Client: A histidine, the residue this family uses to relay phosphate, marks the helical site on my target, a histidine-containing phosphotransfer protein from rosids.

The target sequence is: MPGINLAQQLKHYVQSMHDQGILDHNYDHLRSLQQADNPHLVNDVLSIFFSDAPDYIARITGLISSEDVDYVKLKNVVHQLKGCGSVIGGQRMTLACYQFQTACDERDKERCLDMLERVKREFNTLEECFNNITQMERDIDQIETRRRRSARRRT

My starting nanobody is: QVQLVQSGGGLVQAGGSLRLSCAASVRIDSDLDMGWYRQAPGKQRELVADILGGGSTNYADSGKGRFTISRDNAKNTVYLQMNRLKPEDTAVYYCHAFERGSGSSDAWGQGTQVTVSS

How do they meet?

Consultant: Every structure and effect we discuss comes from computer prediction, with no binding measurements behind it. Numbering runs sequentially along each chain, without an antibody scheme.

Target H79 forms a hydrogen bond with binder D33 and lies against binder F98. In CDR2, binder D50 makes a salt bridge to target K82, while binder residues 56 to 59 run past target H25, N26, S86 and Y98.

Client: What happens with R100I and D106I, both in CDR3?

Consultant: The pair is predicted to diminish binding sharply. Binder R100 only grazes target H79, Q80 and G83, but binder D106 forms a salt bridge with target K75. The candidate has no reliable placement on the target. Losing that bridge is a plausible cause, though the two edits cannot be separated.

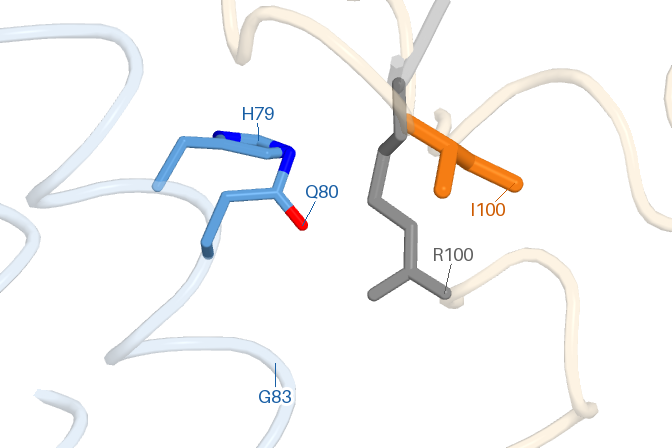
R100I overlaid on the starting pose, with the old side chain gray, the new one orange, and target H79, Q80 and G83 blue. Dashes in these pictures mark polar contacts in a single prediction; the text follows the consensus of the predictions, so the two can differ.

Client: And F98W alone, in the same loop?

Consultant: The predicted effect is strongly negative. The binder's phenylalanine rests against target N76 and H79, and with tryptophan no convincing complex emerges. The larger ring may be hard to accommodate in this version of the interface.

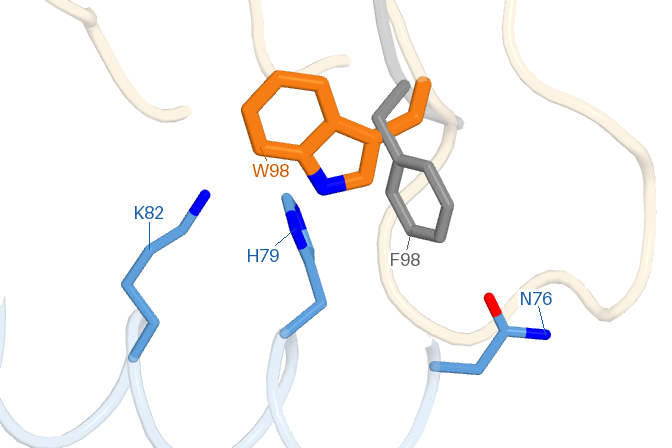
F98W overlaid on the starting pose, beside target N76, H79 and K82.

Client: What about F98T together with L52Y in CDR2?

Consultant: This candidate is predicted to diminish binding greatly, and its position is uncertain. Threonine removes the ring lying against target H79, while tyrosine adds bulk where binder L52 just brushes target G83, S86 and Y98. Either lost packing or crowding could be responsible.

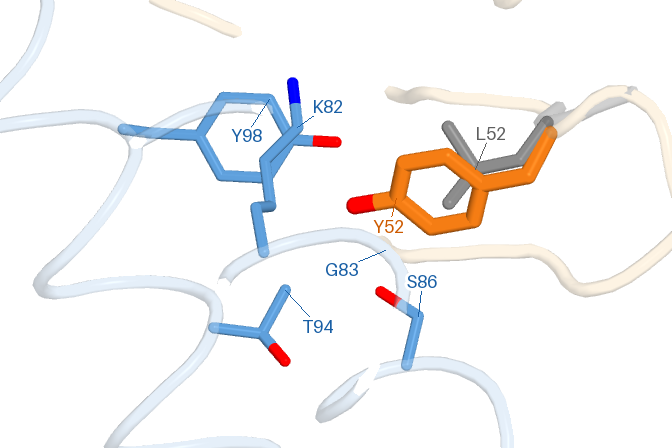
L52Y on the starting pose, with target K82, G83, S86, T94 and Y98.

Client: Suppose D50I is paired with F98R?

Consultant: The predicted effect is very negative, with no dependable docking. Binder D50 pairs with target K82 and both touches and hydrogen-bonds to target Y98. Isoleucine can make neither polar interaction, and arginine replaces the binder's aromatic ring with a positive charge near target lysines. Both edits could hurt.

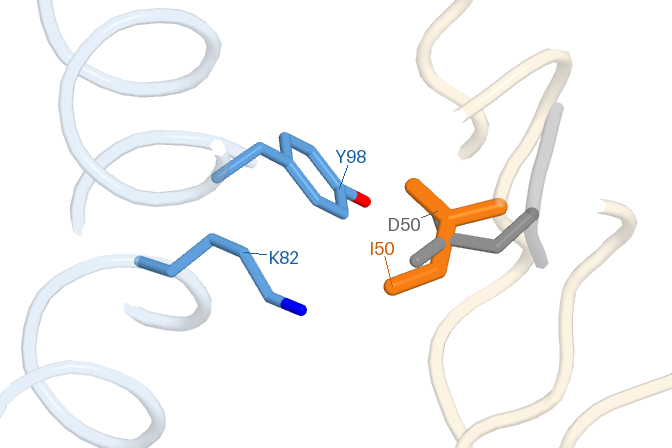
D50I on the starting pose, next to target K82 and Y98.

Client: How do D33T in CDR1 and S56N in CDR2 fare?

Consultant: They are predicted to diminish binding severely. Binder D33 hydrogen-bonds to target H79 and binder S56 sits against target S86, but the candidate finds no clear arrangement. Threonine may be a poor substitute for the carboxylate, although the asparagine could also contribute.

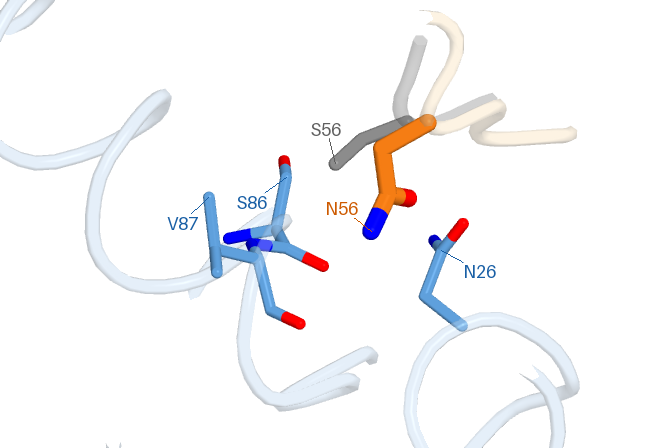
S56N on the starting pose, near target N26, S86 and V87.

Client: And D33E with N58D?

Consultant: Here too the predicted effect is strongly negative, and the docking is unresolved. Glutamate keeps the charge facing target H79 but lengthens its reach. Binder N58 hydrogen-bonds to target S86 and Y98, and aspartate swaps its donor group for a charge. Even these conservative edits may upset the local geometry.

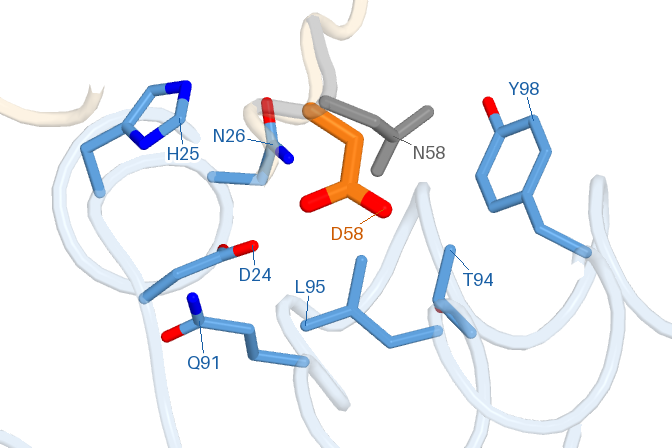
N58D on the starting pose, with target residues including N26, T94 and Y98.

Client: What does S56L do by itself?

Consultant: It is predicted to boost binding, and this candidate becomes the current lead. Where serine touches target S86, leucine reaches V87 as well. The gain probably comes from covering that nonpolar side chain with a larger hydrophobic one.

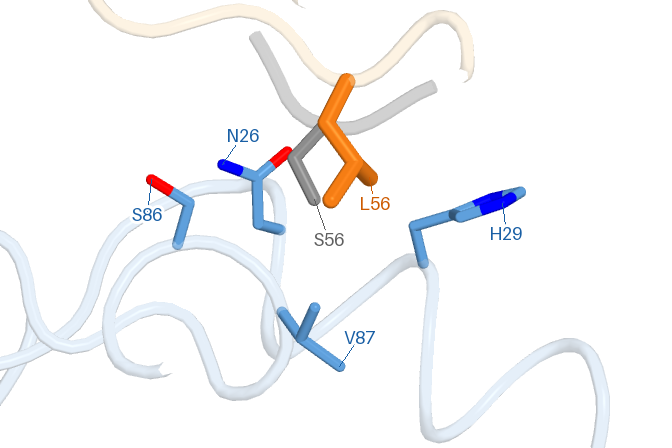
S56L beside target N26, H29, S86 and V87.

Client: What if S104I and D106E are added in CDR3?

Consultant: The predicted effect is positive, so both join L56 in the current lead. Binder residue 104 rests on target N76 before and after. Binder E106 keeps the salt bridge to target K75, and also stays near the like charge of target D105. With the partners unchanged, the contacts do not explain the gain or show which edit supplies it.

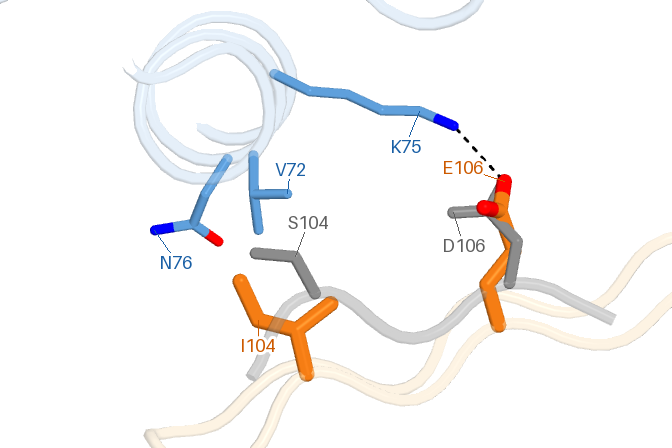
D106E and S104I with target V72, K75 and N76.

Client: How about L52F and N58I in CDR2?

Consultant: Against the current lead, they are predicted to diminish binding sharply. Phenylalanine enlarges a residue that only skims target S86 and Y98, and isoleucine gives up the hydrogen bonds to that same pair. No trustworthy complex results, so the cause remains open.

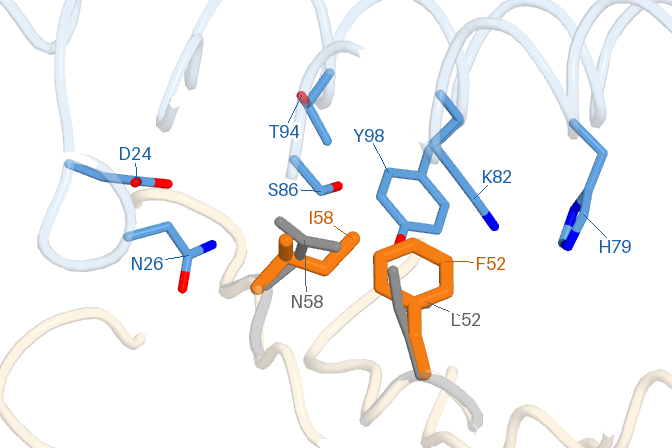
N58I and L52F overlaid on the lead's pose, with target residues including K82, S86, T94 and Y98.

Client: What does F98W alone do on the current lead?

Consultant: Its predicted effect is again strongly negative. Binder F98 now lies against target K75 and H79, and the tryptophan candidate cannot be placed reliably. The edits adopted so far are apparently not enough to accommodate it.

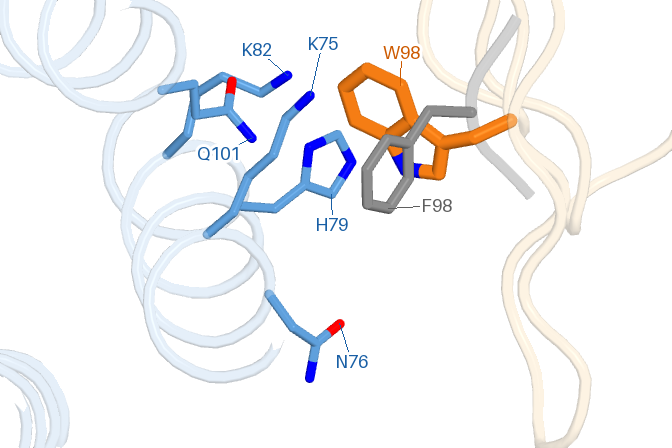
F98W on the lead's pose, among target K75, N76, H79, K82 and Q101.

Client: And L52F combined with F98W?

Consultant: That is predicted to diminish binding, and the nanobody moves to a different surface. Binder F52 meets target L6, D139 and I143, while binder W98 lies against target R146 and R149 instead of K75 and H79. Both rings find partners, but away from the original site, and the lead stays unchanged.

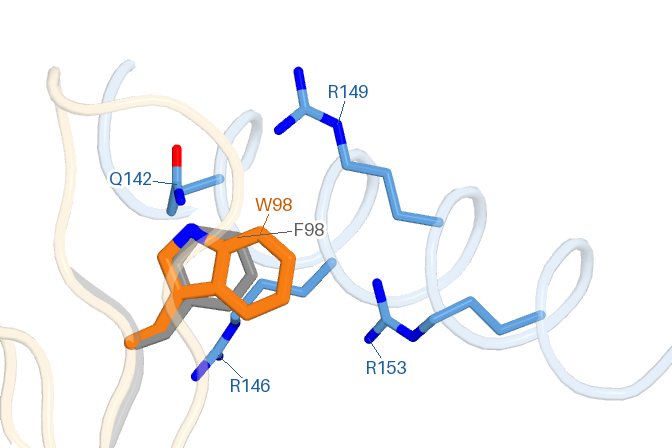
F98W with the old binder overlaid on the new pose, near target Q142, R146, R149 and R153.

Client: What comes of L52I with Y59N, both in CDR2?

Consultant: A large negative effect is predicted. Binder residue 52 remains marginal, now skimming target G83 and S86. Binder Y59 rests against target H25, whereas asparagine merely grazes target L95, and the hydrogen bond from framework K64 to target Q91 disappears too. That suggests the tyrosine supports this edge of the interface, though no candidate isolates it.

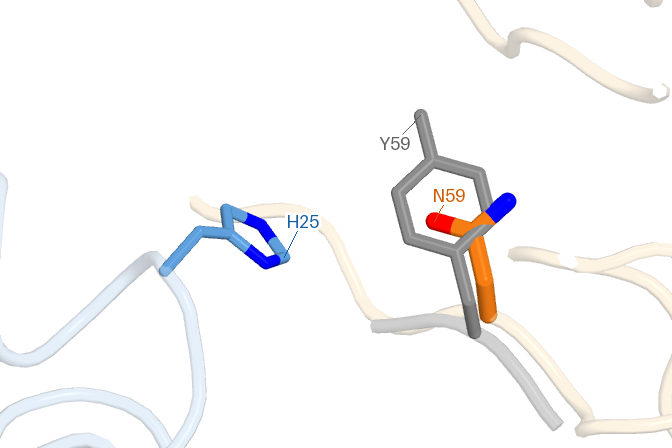
Y59N beside target H25.

Client: And D33L with D50E?

Consultant: Together they are predicted to diminish binding greatly, leaving no credible placement. Leucine cannot hydrogen-bond to target H79, and the longer glutamate may fit poorly where aspartate meets target K82 and Y98.

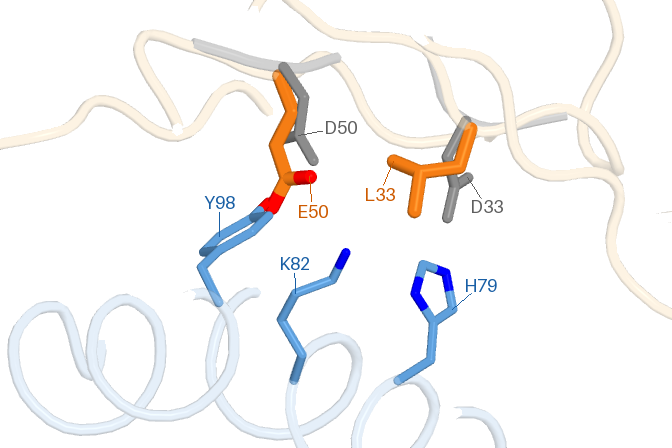
D50E and D33L on the lead's pose, with target H79, K82 and Y98.

Client: What about N58I together with F98W?

Consultant: This pair is predicted to boost binding, and both edits enter the current lead. Binder I58 trades hydrogen bonds for packing against target S86, T94 and Y98. Binder W98 covers target N76 as well as K75 and H79. The gain comes despite the loss of the salt bridge between binder D50 and target K82.

On the same lead, F98W alone fares badly, as does N58I alongside L52F, so context matters. Perhaps isoleucine lets the nanobody settle in a way that makes room for the larger ring.

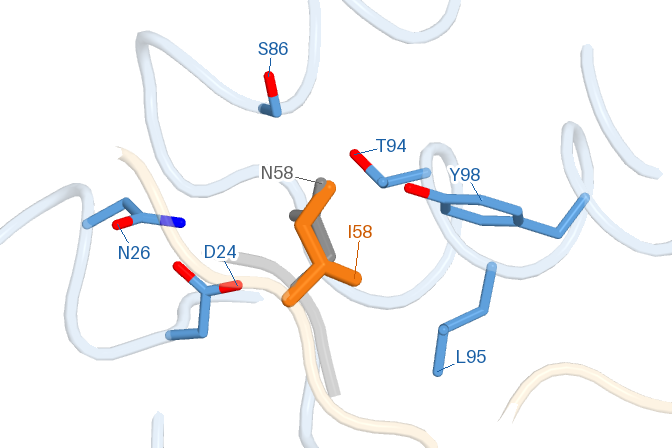
N58I with target residues including S86, T94, L95 and Y98.

Client: How do R100Q and I104P in CDR3 turn out?

Consultant: Their predicted effect is positive, and the current lead takes both. Binder R100 hardly reaches target H79, and glutamine has no consistent partner. Proline rests on target N76, as isoleucine does. The contacts offer little explanation: proline may stiffen the loop, or shedding a positive charge may help.

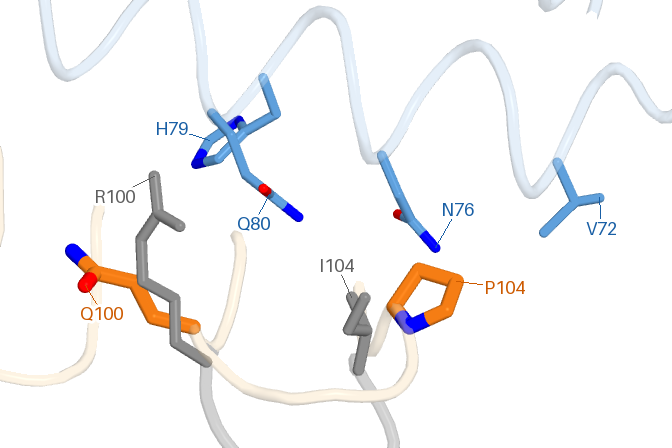
I104P and R100Q near target V72, N76, H79 and Q80.

Client: And D33R on its own?

Consultant: It is predicted to diminish binding severely, with no well-defined complex. Arginine replaces the short acid bonded to target H79 with a long cation near target K82. This single edit suggests that aspartate's size and charge matter here, consistent with the candidates carrying threonine, glutamate or leucine.

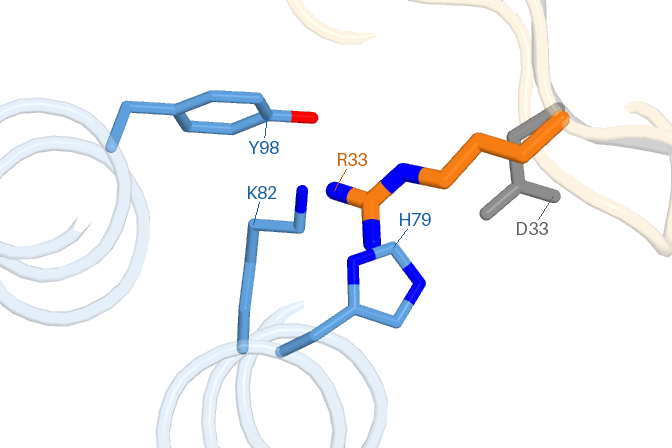
D33R on the lead's pose, with target H79, K82 and Y98.

Client: What if L56S and I58N restore the original CDR2?

Consultant: The predicted effect is strongly negative. In the lead, binder L56 covers target N26, S86 and V87, and binder I58 covers target S86, T94 and Y98. With the polar residues back, docking becomes unreliable. Lost hydrophobic packing is a likely reason, and the candidate also pairs binder W98 with N58, which fares poorly wherever it appears.

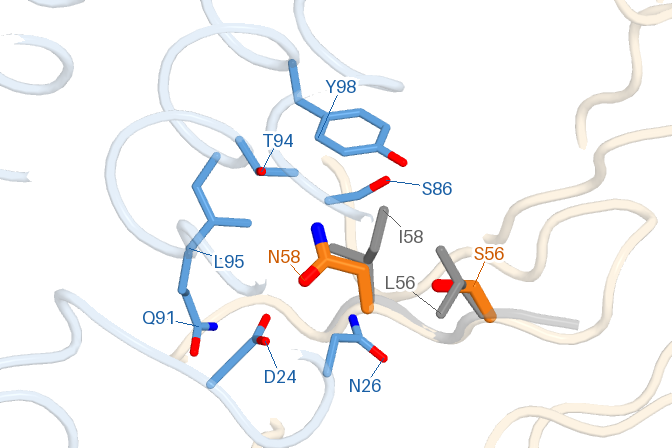
I58N and L56S on the lead's pose, with target residues including N26, S86, T94 and Y98.

Client: Which design comes out best overall?

Consultant: The one carrying S56L, N58I, F98W, R100Q, S104P and D106E. These edits together are predicted to boost binding greatly over the start, and the interface is modelled with confidence.

Its sequence is: QVQLVQSGGGLVQAGGSLRLSCAASVRIDSDLDMGWYRQAPGKQRELVADILGGGLTIYADSGKGRFTISRDNAKNTVYLQMNRLKPEDTAVYYCHAWEQGSGPSEAWGQGTQVTVSS

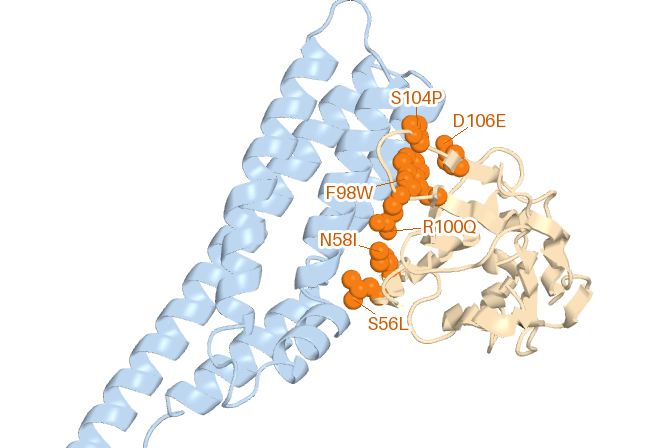
The final complex, with the target pale blue, the binder pale orange and side chains that differ from the start as orange spheres.

Client: So what does this target want from a binder?

Consultant: The predictions favor aliphatic side chains at binder positions 56 and 58, covering target S86, V87, T94 and Y98. At target H79, they favor a short acid at binder 33 and an aromatic ring at binder 98, with tryptophan succeeding only alongside I58. The best design also keeps binder D50 against target Y98, binder Y59 against target H25 and an acid at binder 106 facing target K75. Binder P104 and Q100 are favored as a pair.

Binder T57 hydrogen-bonds to target H25 and N26, while framework Q44, R45, L47 and K64 meet target E106, D105, Y98 and Q91 respectively, although no edit tests these positions.

The predictions argue against replacing binder D33, especially with arginine, and against combining binder W98 with N58. From paired edits only, they also discourage changing binder D50 or L52, or removing the rings at binder 59 and 98.